Client: What is the target, and where does the binder sit?

Consultant: It is a DUF2867 domain-containing protein from Actinomycetes, possibly just one domain of it. The site combines strands with a largely hydrophobic helical surface bordered by arginines.

Client: These are the sequences, the binder being a 74-residue minibinder.

Target: MEGGYDYADAFEVEVAESDSRVAEQFMRDALERSAPALRSLVLLVHRHVLRFRLGPLAAPDHVLGWRILTSEPDVVQLEAQGPIGRGVLVLRRVTPARGVLSTFVFFRHPVAPVIWTIVGPAHRRVAPYLMERTVSR

Starting binder: SILEIEEELKKKGKVYTQVDNPKEKKIYEKVYDKLAKAYNKSTDKEEKKELQELMEMVLIFLAIFDNFDKIVSQ

Structure prediction before any mutation:
Amino acid sequence: MEGGYDYADAFEVEVAESDSRVAEQFMRDALERSAPALRSLVLLVHRHVLRFRLGPLAAPDHVLGWRILTSEPDVVQLEAQGPIGRGVLVLRRVTPARGVLSTFVFFRHPVAPVIWTIVGPAHRRVAPYLMERTVSR
Amino acid sequence: SILEIEEELKKKGKVYTQVDNPKEKKIYEKVYDKLAKAYNKSTDKEEKKELQELMEMVLIFLAIFDNFDKIVSQ
């Protein structure tokens, strides 16, 4: 399903065994309850640099404007897309004590590789931060 | 499957628990240098303008990277 990507990575995090949140709630907490300045910056980059056409920010079928493709207790898949690319985020609770956030990017324009090279280091710093913050609650 | 893709990413060293900030920051230096070289070689006015905009984007993202701790505290 996500095998045709141009870029992918994954980030692993330890989860307290007492944390009973389903995957969708994990992801929602991470993205929507992040520090206000960071959340605003993330939205700005998604909309204006990556050119994603985000959905409603306050809708139950979206997480921070990313469309929910699937939602099961142990896995949630989110999608955002626009003219230069498509992003898919997958959070999976691989065990009660271990979560994995995977990112897949599909290029739709010759400029996309350059844009993603520029965004990439920021993404790899932000994604671990969001995951670690939400699990330490 | 997602599990198969995750195993493939692990083999490629794309599964991580932390980021190497000095190594990531060097990516910005390298991409900036490549864009600047392309800019200096180009004789196409529109191409030079596009390259300059990408170079400016690199500088903005480097500033975000360098100021991450301040950003997340706000």
């Amino acid at each position: 399903m996500e095998g045709g990507y141009d870029y992918a990575d994954a980030f692993e995090v330890e989860v307290a065994e007492s944390d009973s949140r389903v995957a969708e709630q994990f992801m929602r907490d991470a993205l929507e309850r992040s520090a206000p300045a960071l959340r605003s910056l993330v939205l700005l980059v998604h909309r204006h640099v990556l050119r994603f056409r985000l959905g409603p920010l306050a809708a139950p079928d979206h997480v921070l404007g990313w469309r929910i493709l699937t939602s099961e207790p142990d896995v949630v898949q989110l999608e955002a897309q626009g003219p230069i690319g498509r992003g898919v985020l997958v959070l999976r609770r691989v065990t009660p004590a271990r979560g994995v956030l995977s990112t897949f990017v599909f290029f739709r324009h010759p400029v996309a590789p350059v844009i993603w090279t520029i965004v990439g280091p920021a993404h790899r710093r932000v994604a671990p931060y969001l995951m670690e913050r939400t699990v330490s609650r | 499957s997602i599990l198969e893709i995750e195993e493939e990413l692990k083999k490629k060293g794309k599964v991580y628990t932390q980021v190497d900030n000095p190594k990531e920051k060097k990516i910005y230096e390298k991409v900036y240098d490549k864009l600047a070289k392309a800019y200096n070689k180009s004789t196409d006015k529109e191409e030079k303008k596009e390259l300059q905009e990408l170079m400016e984007m690199v500088l903005i993202f480097l500033a975000i990277f360098d100021n991450f701790d301040k950003i997340v505290s706000q």

How does it make contact?

Consultant: Its first helix and the following loop lie along the target's strands, while its second and third helices cover the helical surface. Every structure and binding effect here is computed, and none is measured.

Client: What does tyrosine in place of the binder's Ile2 do?

Consultant: Predicted binding is essentially unchanged. Either side chain rests against the target's Val90, so the ring apparently adds little. The starting design stays.

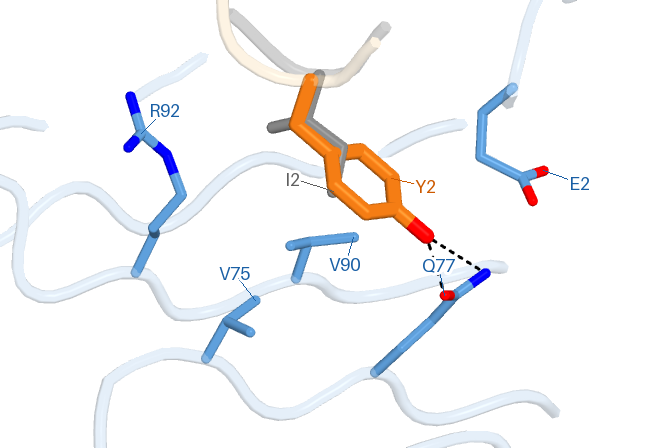
Tyrosine in place of Ile2 near the target's Val90 and Arg92, with the old side chain gray, the new one orange and target residues blue. In every panel, a dashed line is a polar contact in that particular model; the description keeps to bonds found in a majority of the models.

Client: How about phenylalanine in place of Val58, with leucine in place of Gln74?

Consultant: That mutant is expected to be a much weaker binder. Position 58 still meets the target's Ile118, and position 74 only grazes the target around Pro36 and Ala37, as before. The ring may be too bulky, but the contacts do not explain the drop or single out either mutation.

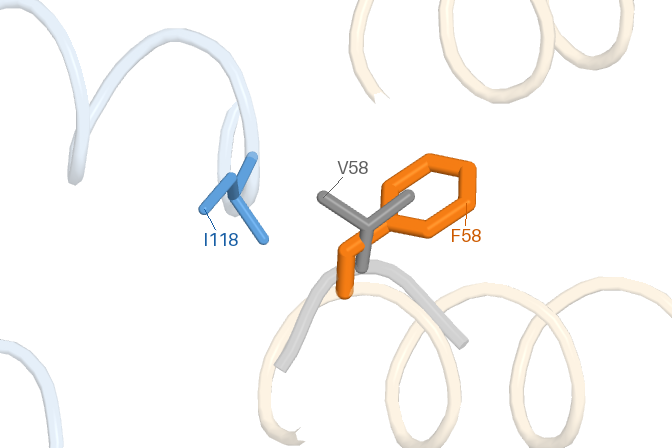
Phenylalanine in place of Val58, beside the target's Ile118.

Client: And phenylalanine in place of Ile64, plus tyrosine in place of Phe68?

Consultant: Together they are predicted to destabilize the complex greatly. Phe64 keeps the target's Leu41 and adds Val126, but Tyr68 loses the target's Val126 and Tyr129, retaining only Arg125. The binder's Glu24 also switches its salt bridge from the target's Arg124 to Arg125. Two enlarged neighbors may crowd this patch, though their effects cannot be separated.

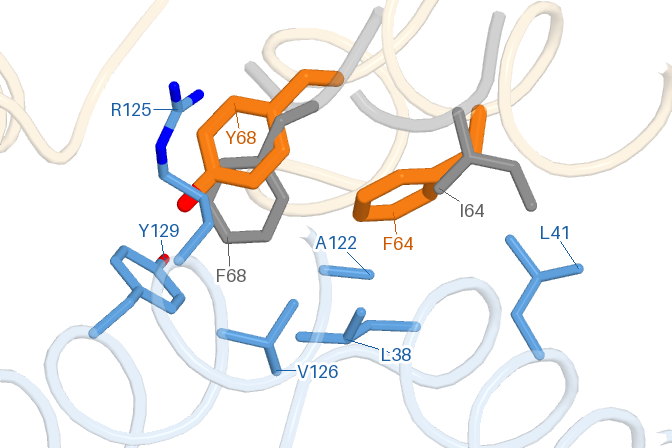
Phenylalanine in place of Ile64 and tyrosine in place of Phe68, with the target's Leu41, Arg125, Val126 and Tyr129.

Client: What happens with tyrosine in place of Val15?

Consultant: The mutant is predicted to bind better and becomes the best design so far. Valine, in the binder's loop, touches the target's Ala10 and Glu12. Tyrosine keeps both, reaches Val100 and hydrogen-bonds to Glu12. A flat ring of this size probably covers the strand surface more fully, although the hydrogen bond's share of the gain is unclear.

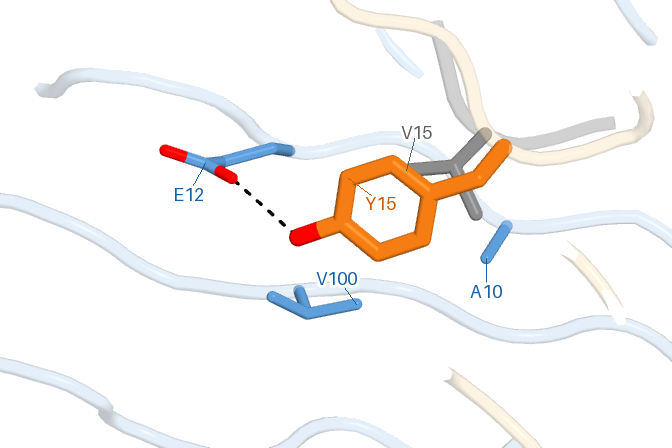
Tyrosine in place of Val15, with the target's Ala10, Glu12 and Val100.

Client: Keeping Tyr15, what about glutamate in place of Phe68?

Consultant: By the model, this mutant is far less likely to bind. Phenylalanine in the third helix lies against the target's Arg125 and Tyr129. Glutamate forms a salt bridge with Arg125 but gives up Tyr129, and further along, the binder's Leu54 and Met57 lose the target's Val114 and Ile115. An exposed charge pair seems a poor exchange for the ring's hydrophobic cover.

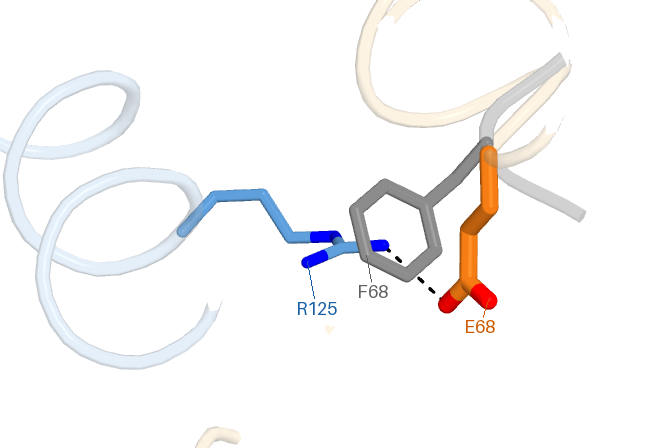
Glutamate in place of Phe68 near the target's Arg125, with the old binder laid onto the new pose.

Client: Suppose there is lysine in place of Thr17 and glycine in place of Phe68?

Consultant: The result is far inferior by the score. Lys17 makes firmer contact with the target's Glu12 than threonine does, but Gly68 loses the target's Tyr129 and hardly reaches Arg125. Glycine removes the side chain and tends to loosen helices, making it a reasonable suspect, though lysine may contribute.

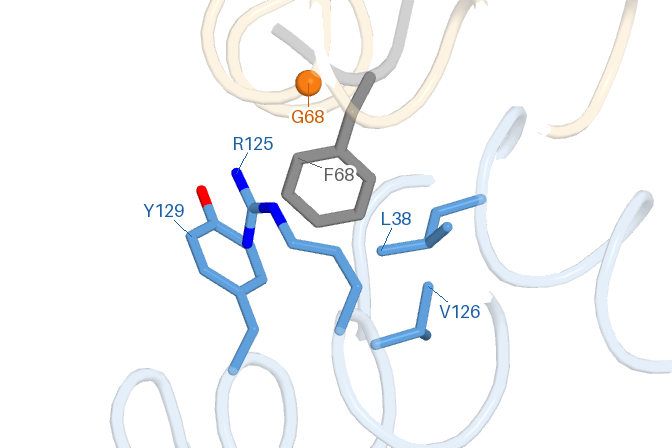
Glycine in place of Phe68, with the target's Leu38, Arg125, Val126 and Tyr129.

Client: What of glutamate in place of Ile27 and lysine in place of Tyr28?

Consultant: Much worse binding is predicted. In the second helix, Ile27 leans on the target's Pro121, while Tyr28 contacts Ile118 and Pro121 and hydrogen-bonds to the backbone of Ile118 and Ala122. Glu27 finds no lasting partner, Lys28 keeps only Pro121, and the binder's Phe65 loses that proline. Charged side chains may suit this nonpolar patch poorly.

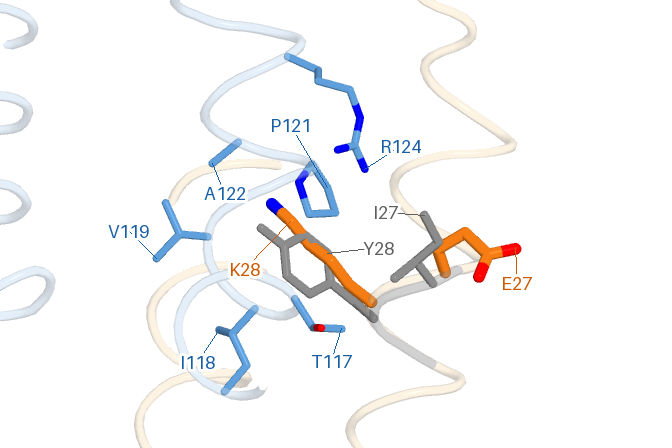
Glutamate in place of Ile27 and lysine in place of Tyr28, with the target's Ile118, Pro121 and Ala122.

Client: And valine in place of Glu8?

Consultant: The mutant is about equally likely to bind, by the model, and is not kept. Both residues merely brush the target's Tyr5 from the first helix. The binder's Lys12 loses its hydrogen bond to that tyrosine, apparently at little cost.

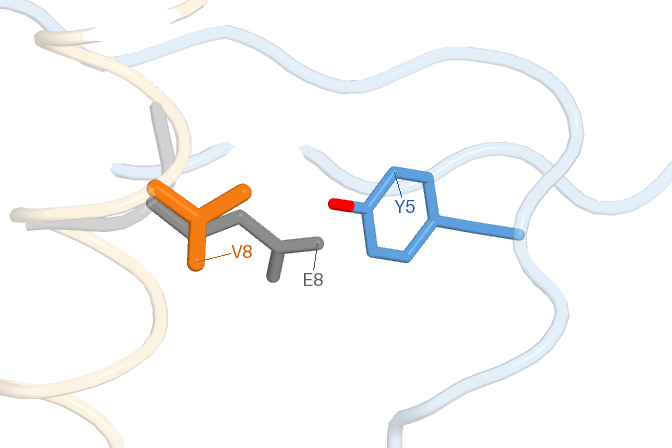
Valine in place of Glu8, beside the target's Tyr5.

Client: How does asparagine in place of Tyr15 fare, with methionine in place of Tyr28?

Consultant: A far weaker binder is expected. The model cannot place it reliably, so its new contacts are unknown. Asparagine lacks the ring that reaches the target's Val100, and methionine cannot match tyrosine's hydrogen bonds to the target's backbone. Either loss could matter.

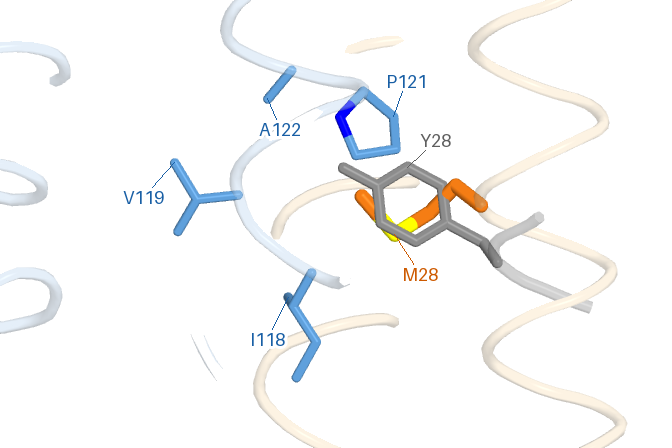
Methionine in place of Tyr28, with the target's Ile118, Pro121 and Ala122.

Client: What about phenylalanine in place of Leu9 and arginine in place of Phe61?

Consultant: This pair is predicted to destabilize the complex severely. Leu9 sits against the target's Ala8 and Asp9, while Phe61 nestles among its Val45, Val49, Ile118, Val119 and Ala122. The mutant adopts a different pose, with neither new residue in sustained contact. Burying arginine in that hydrophobic pocket would plausibly be costly, but Phe9 may share the blame.

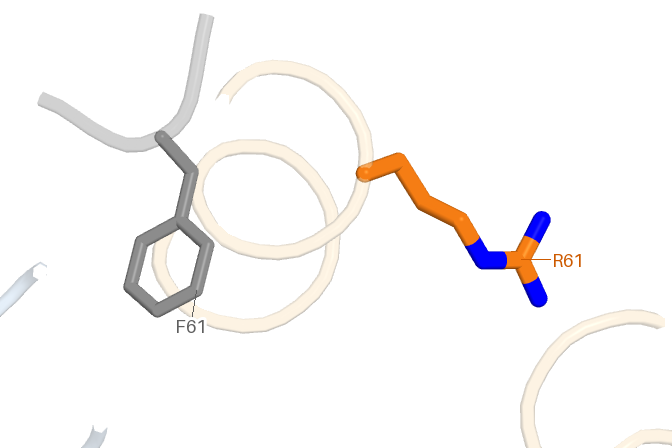
Arginine in place of Phe61, with the old binder laid onto the new pose and no target residue near enough to draw.

Client: And glutamate in place of Leu3, with asparagine in place of Tyr28?

Consultant: This mutant is expected to be a stronger binder, so it becomes the best design so far, with Tyr15 retained. Glu3 has less contact with the target's Arg92 than leucine does, and forms no salt bridge. Asn28 keeps the target's Pro121 and the hydrogen bond to the backbone of Ile118, but loses the bond to Ala122 and the nonpolar contact with Ile118.

The first helix also settles differently: the binder's Ile2 gains the target's Arg92, Ile5 gains Tyr5, and Glu6 hydrogen-bonds to Ser102, while a few other contacts go. That adjustment may help, but neither mutation can be credited alone. Position 28 evidently can do without a ring.

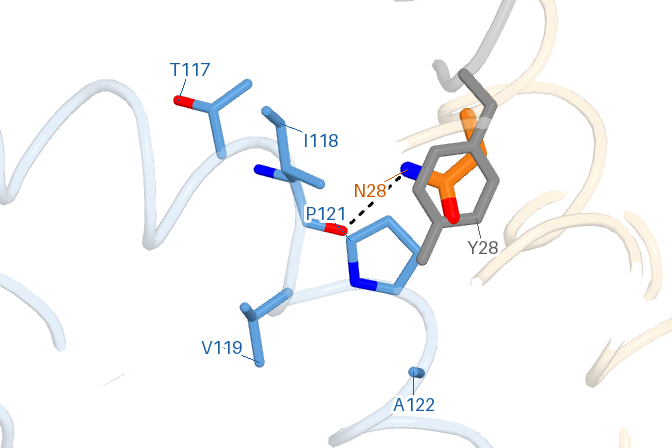
Asparagine in place of Tyr28, with the target's Ile118, Pro121 and Ala122.

Client: From there, what about tryptophan in place of Tyr15 and aspartate in place of Phe68?

Consultant: The model makes binding much less likely and offers no trustworthy arrangement for the complex. Aspartate removes the ring that meets the target's Arg125 and Tyr129, echoing the glutamate mutant, while tryptophan adds bulk over the strands. Their separate costs are unknown.

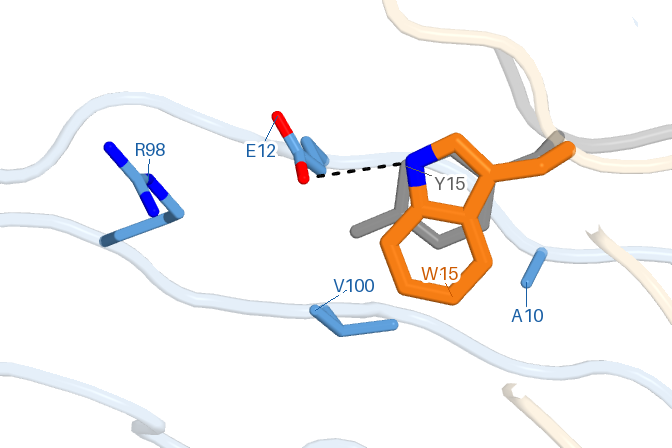
Tryptophan in place of Tyr15, with the target's Ala10, Glu12, Arg98 and Val100.

Client: And isoleucine in place of Tyr15, with glutamine in place of Phe61?

Consultant: By the score, it is greatly inferior. Ile15 only skims the target's Ala10 and Glu12, losing Val100 and the hydrogen bond. Gln61 keeps the target's Ile118 but loses Val45, Val119 and Ala122. Both ends of the interface shed aromatic contact, and a polar amide probably fits the pocket poorly.

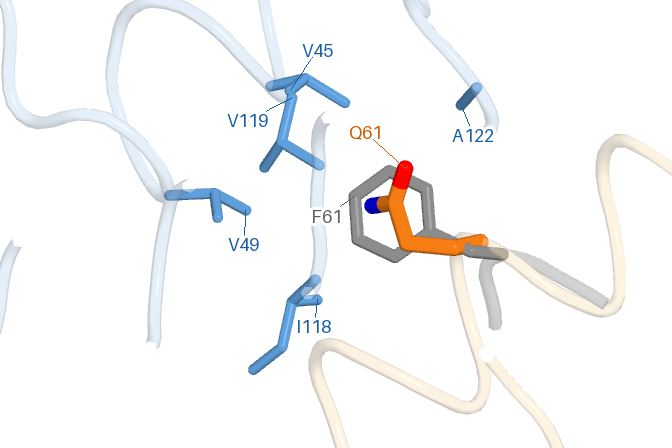
Glutamine in place of Phe61, with the target's Val45, Ile118, Val119 and Ala122.

Client: What does valine in place of Ser1 do, alongside tryptophan in place of Tyr15?

Consultant: The mutant is predicted to bind worse. Val1 brushes the target's Met1, where serine has no regular partner, and Trp15 reproduces tyrosine's contacts, including the hydrogen bond to the target's Glu12. However, the binder's Ile2 loses the target's Phe104, Lys14 loses Asp9, and Lys10 approaches the like-charged Arg98. The larger ring may nudge its surroundings, though valine could also be responsible.

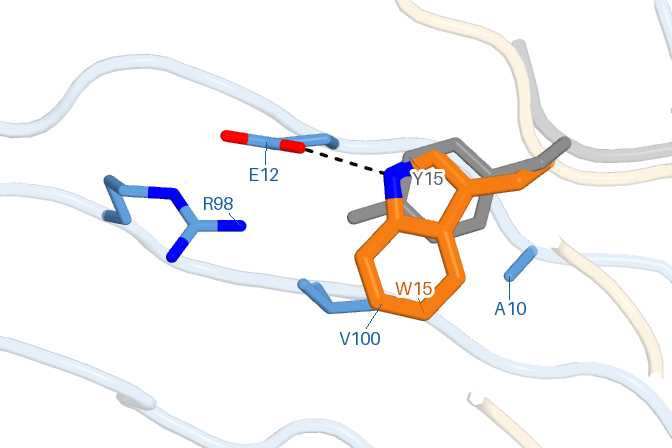
Tryptophan in place of Tyr15, shown against the target's Ala10, Glu12 and Val100.

Client: How about glutamine in place of Lys14 and phenylalanine in place of Tyr15?

Consultant: Predicted binding stays about level, and the best design so far stands. Gln14 keeps the contact with the target's Asp9 and the backbone hydrogen bond with Ala10, while removing a positive charge near Arg124. Phe15 still covers the target's Ala10, Glu12 and Val100, without the hydrogen bond. The ring may matter more than the hydroxyl, or a small gain and loss may cancel.

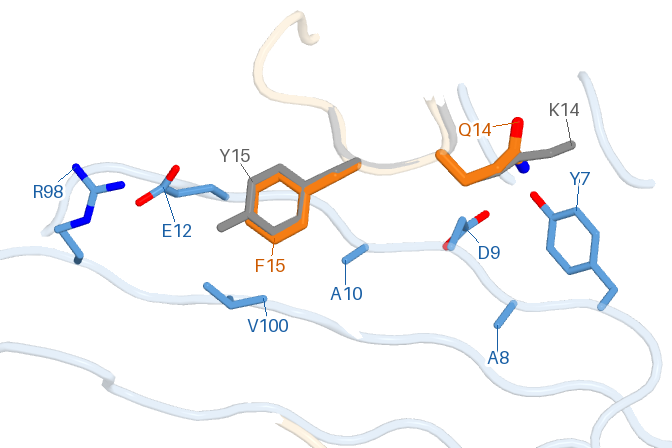
Glutamine in place of Lys14 and phenylalanine in place of Tyr15, with the target's Asp9, Ala10, Glu12 and Val100.

Client: And alanine in place of Thr17?

Consultant: That mutation is predicted to destabilize the complex sharply. Threonine only lightly touches the target's Phe11 and Glu12, and alanine still grazes Glu12. The binder's Ile2 loses the target's Arg92 and Lys14 loses Asp9, but these contacts hardly explain so large a drop. Threonine favors an extended backbone, so it may help shape the loop that pairs with the target's strand.

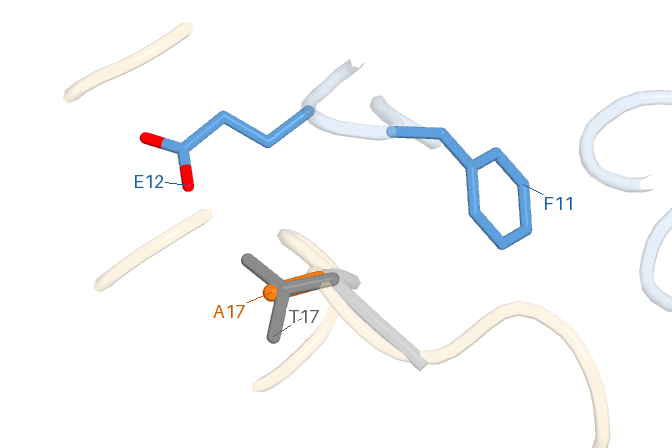
Alanine in place of Thr17, with the target's Phe11 and Glu12.

Client: Which design is best overall?

Consultant: The one with glutamate in place of Leu3, tyrosine in place of Val15 and asparagine in place of Tyr28. It is expected to be a much stronger binder than the start, and its modelled interface is confident.

Final binder: SIEEIEEELKKKGKYYTQVDNPKEKKINEKVYDKLAKAYNKSTDKEEKKELQELMEMVLIFLAIFDNFDKIVSQ

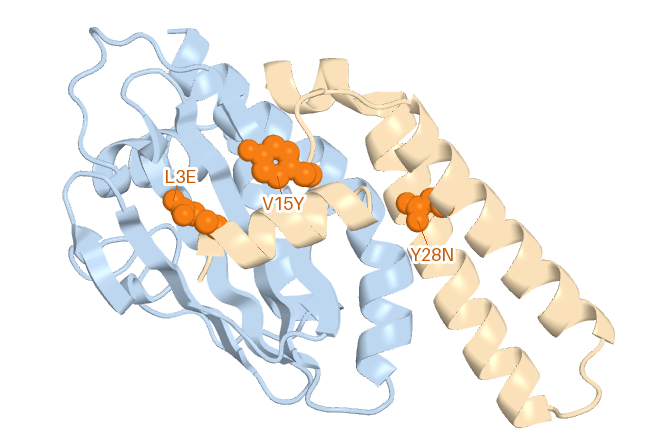
The whole final complex, with the target pale blue, the binder pale orange and the side chains that differ from the start as orange spheres.

Client: So what does this target want from a binder?

Consultant: Along the strands, the predictions favor backbone hydrogen bonds from binder positions 14 and 16 to the target's Ala10 and Glu12, tyrosine or perhaps phenylalanine at 15, and threonine at 17. The best design also keeps salt bridges from its Glu6, Asp20 and Glu24 to the target's Arg92, Arg125 and Arg124, respectively, though none is tested directly.

On the helical surface, they favor phenylalanine at binder positions 61 and 68, among hydrophobic neighbors such as Met57, Val58, Ile64, Phe65 and Ile71. At 28, they favor a side chain that hydrogen-bonds to the backbone of the target's Ile118, with asparagine doing well alongside Glu3. Binder positions 2 and 8 tolerate the changes tried.

The predictions disfavor glutamate at 68 and alanine at 17. Less certainly, because the mutations come in pairs, they argue against polar or charged residues at 61, charges at 27 and 28, extra bulk at 58 and 64, and tryptophan at 15.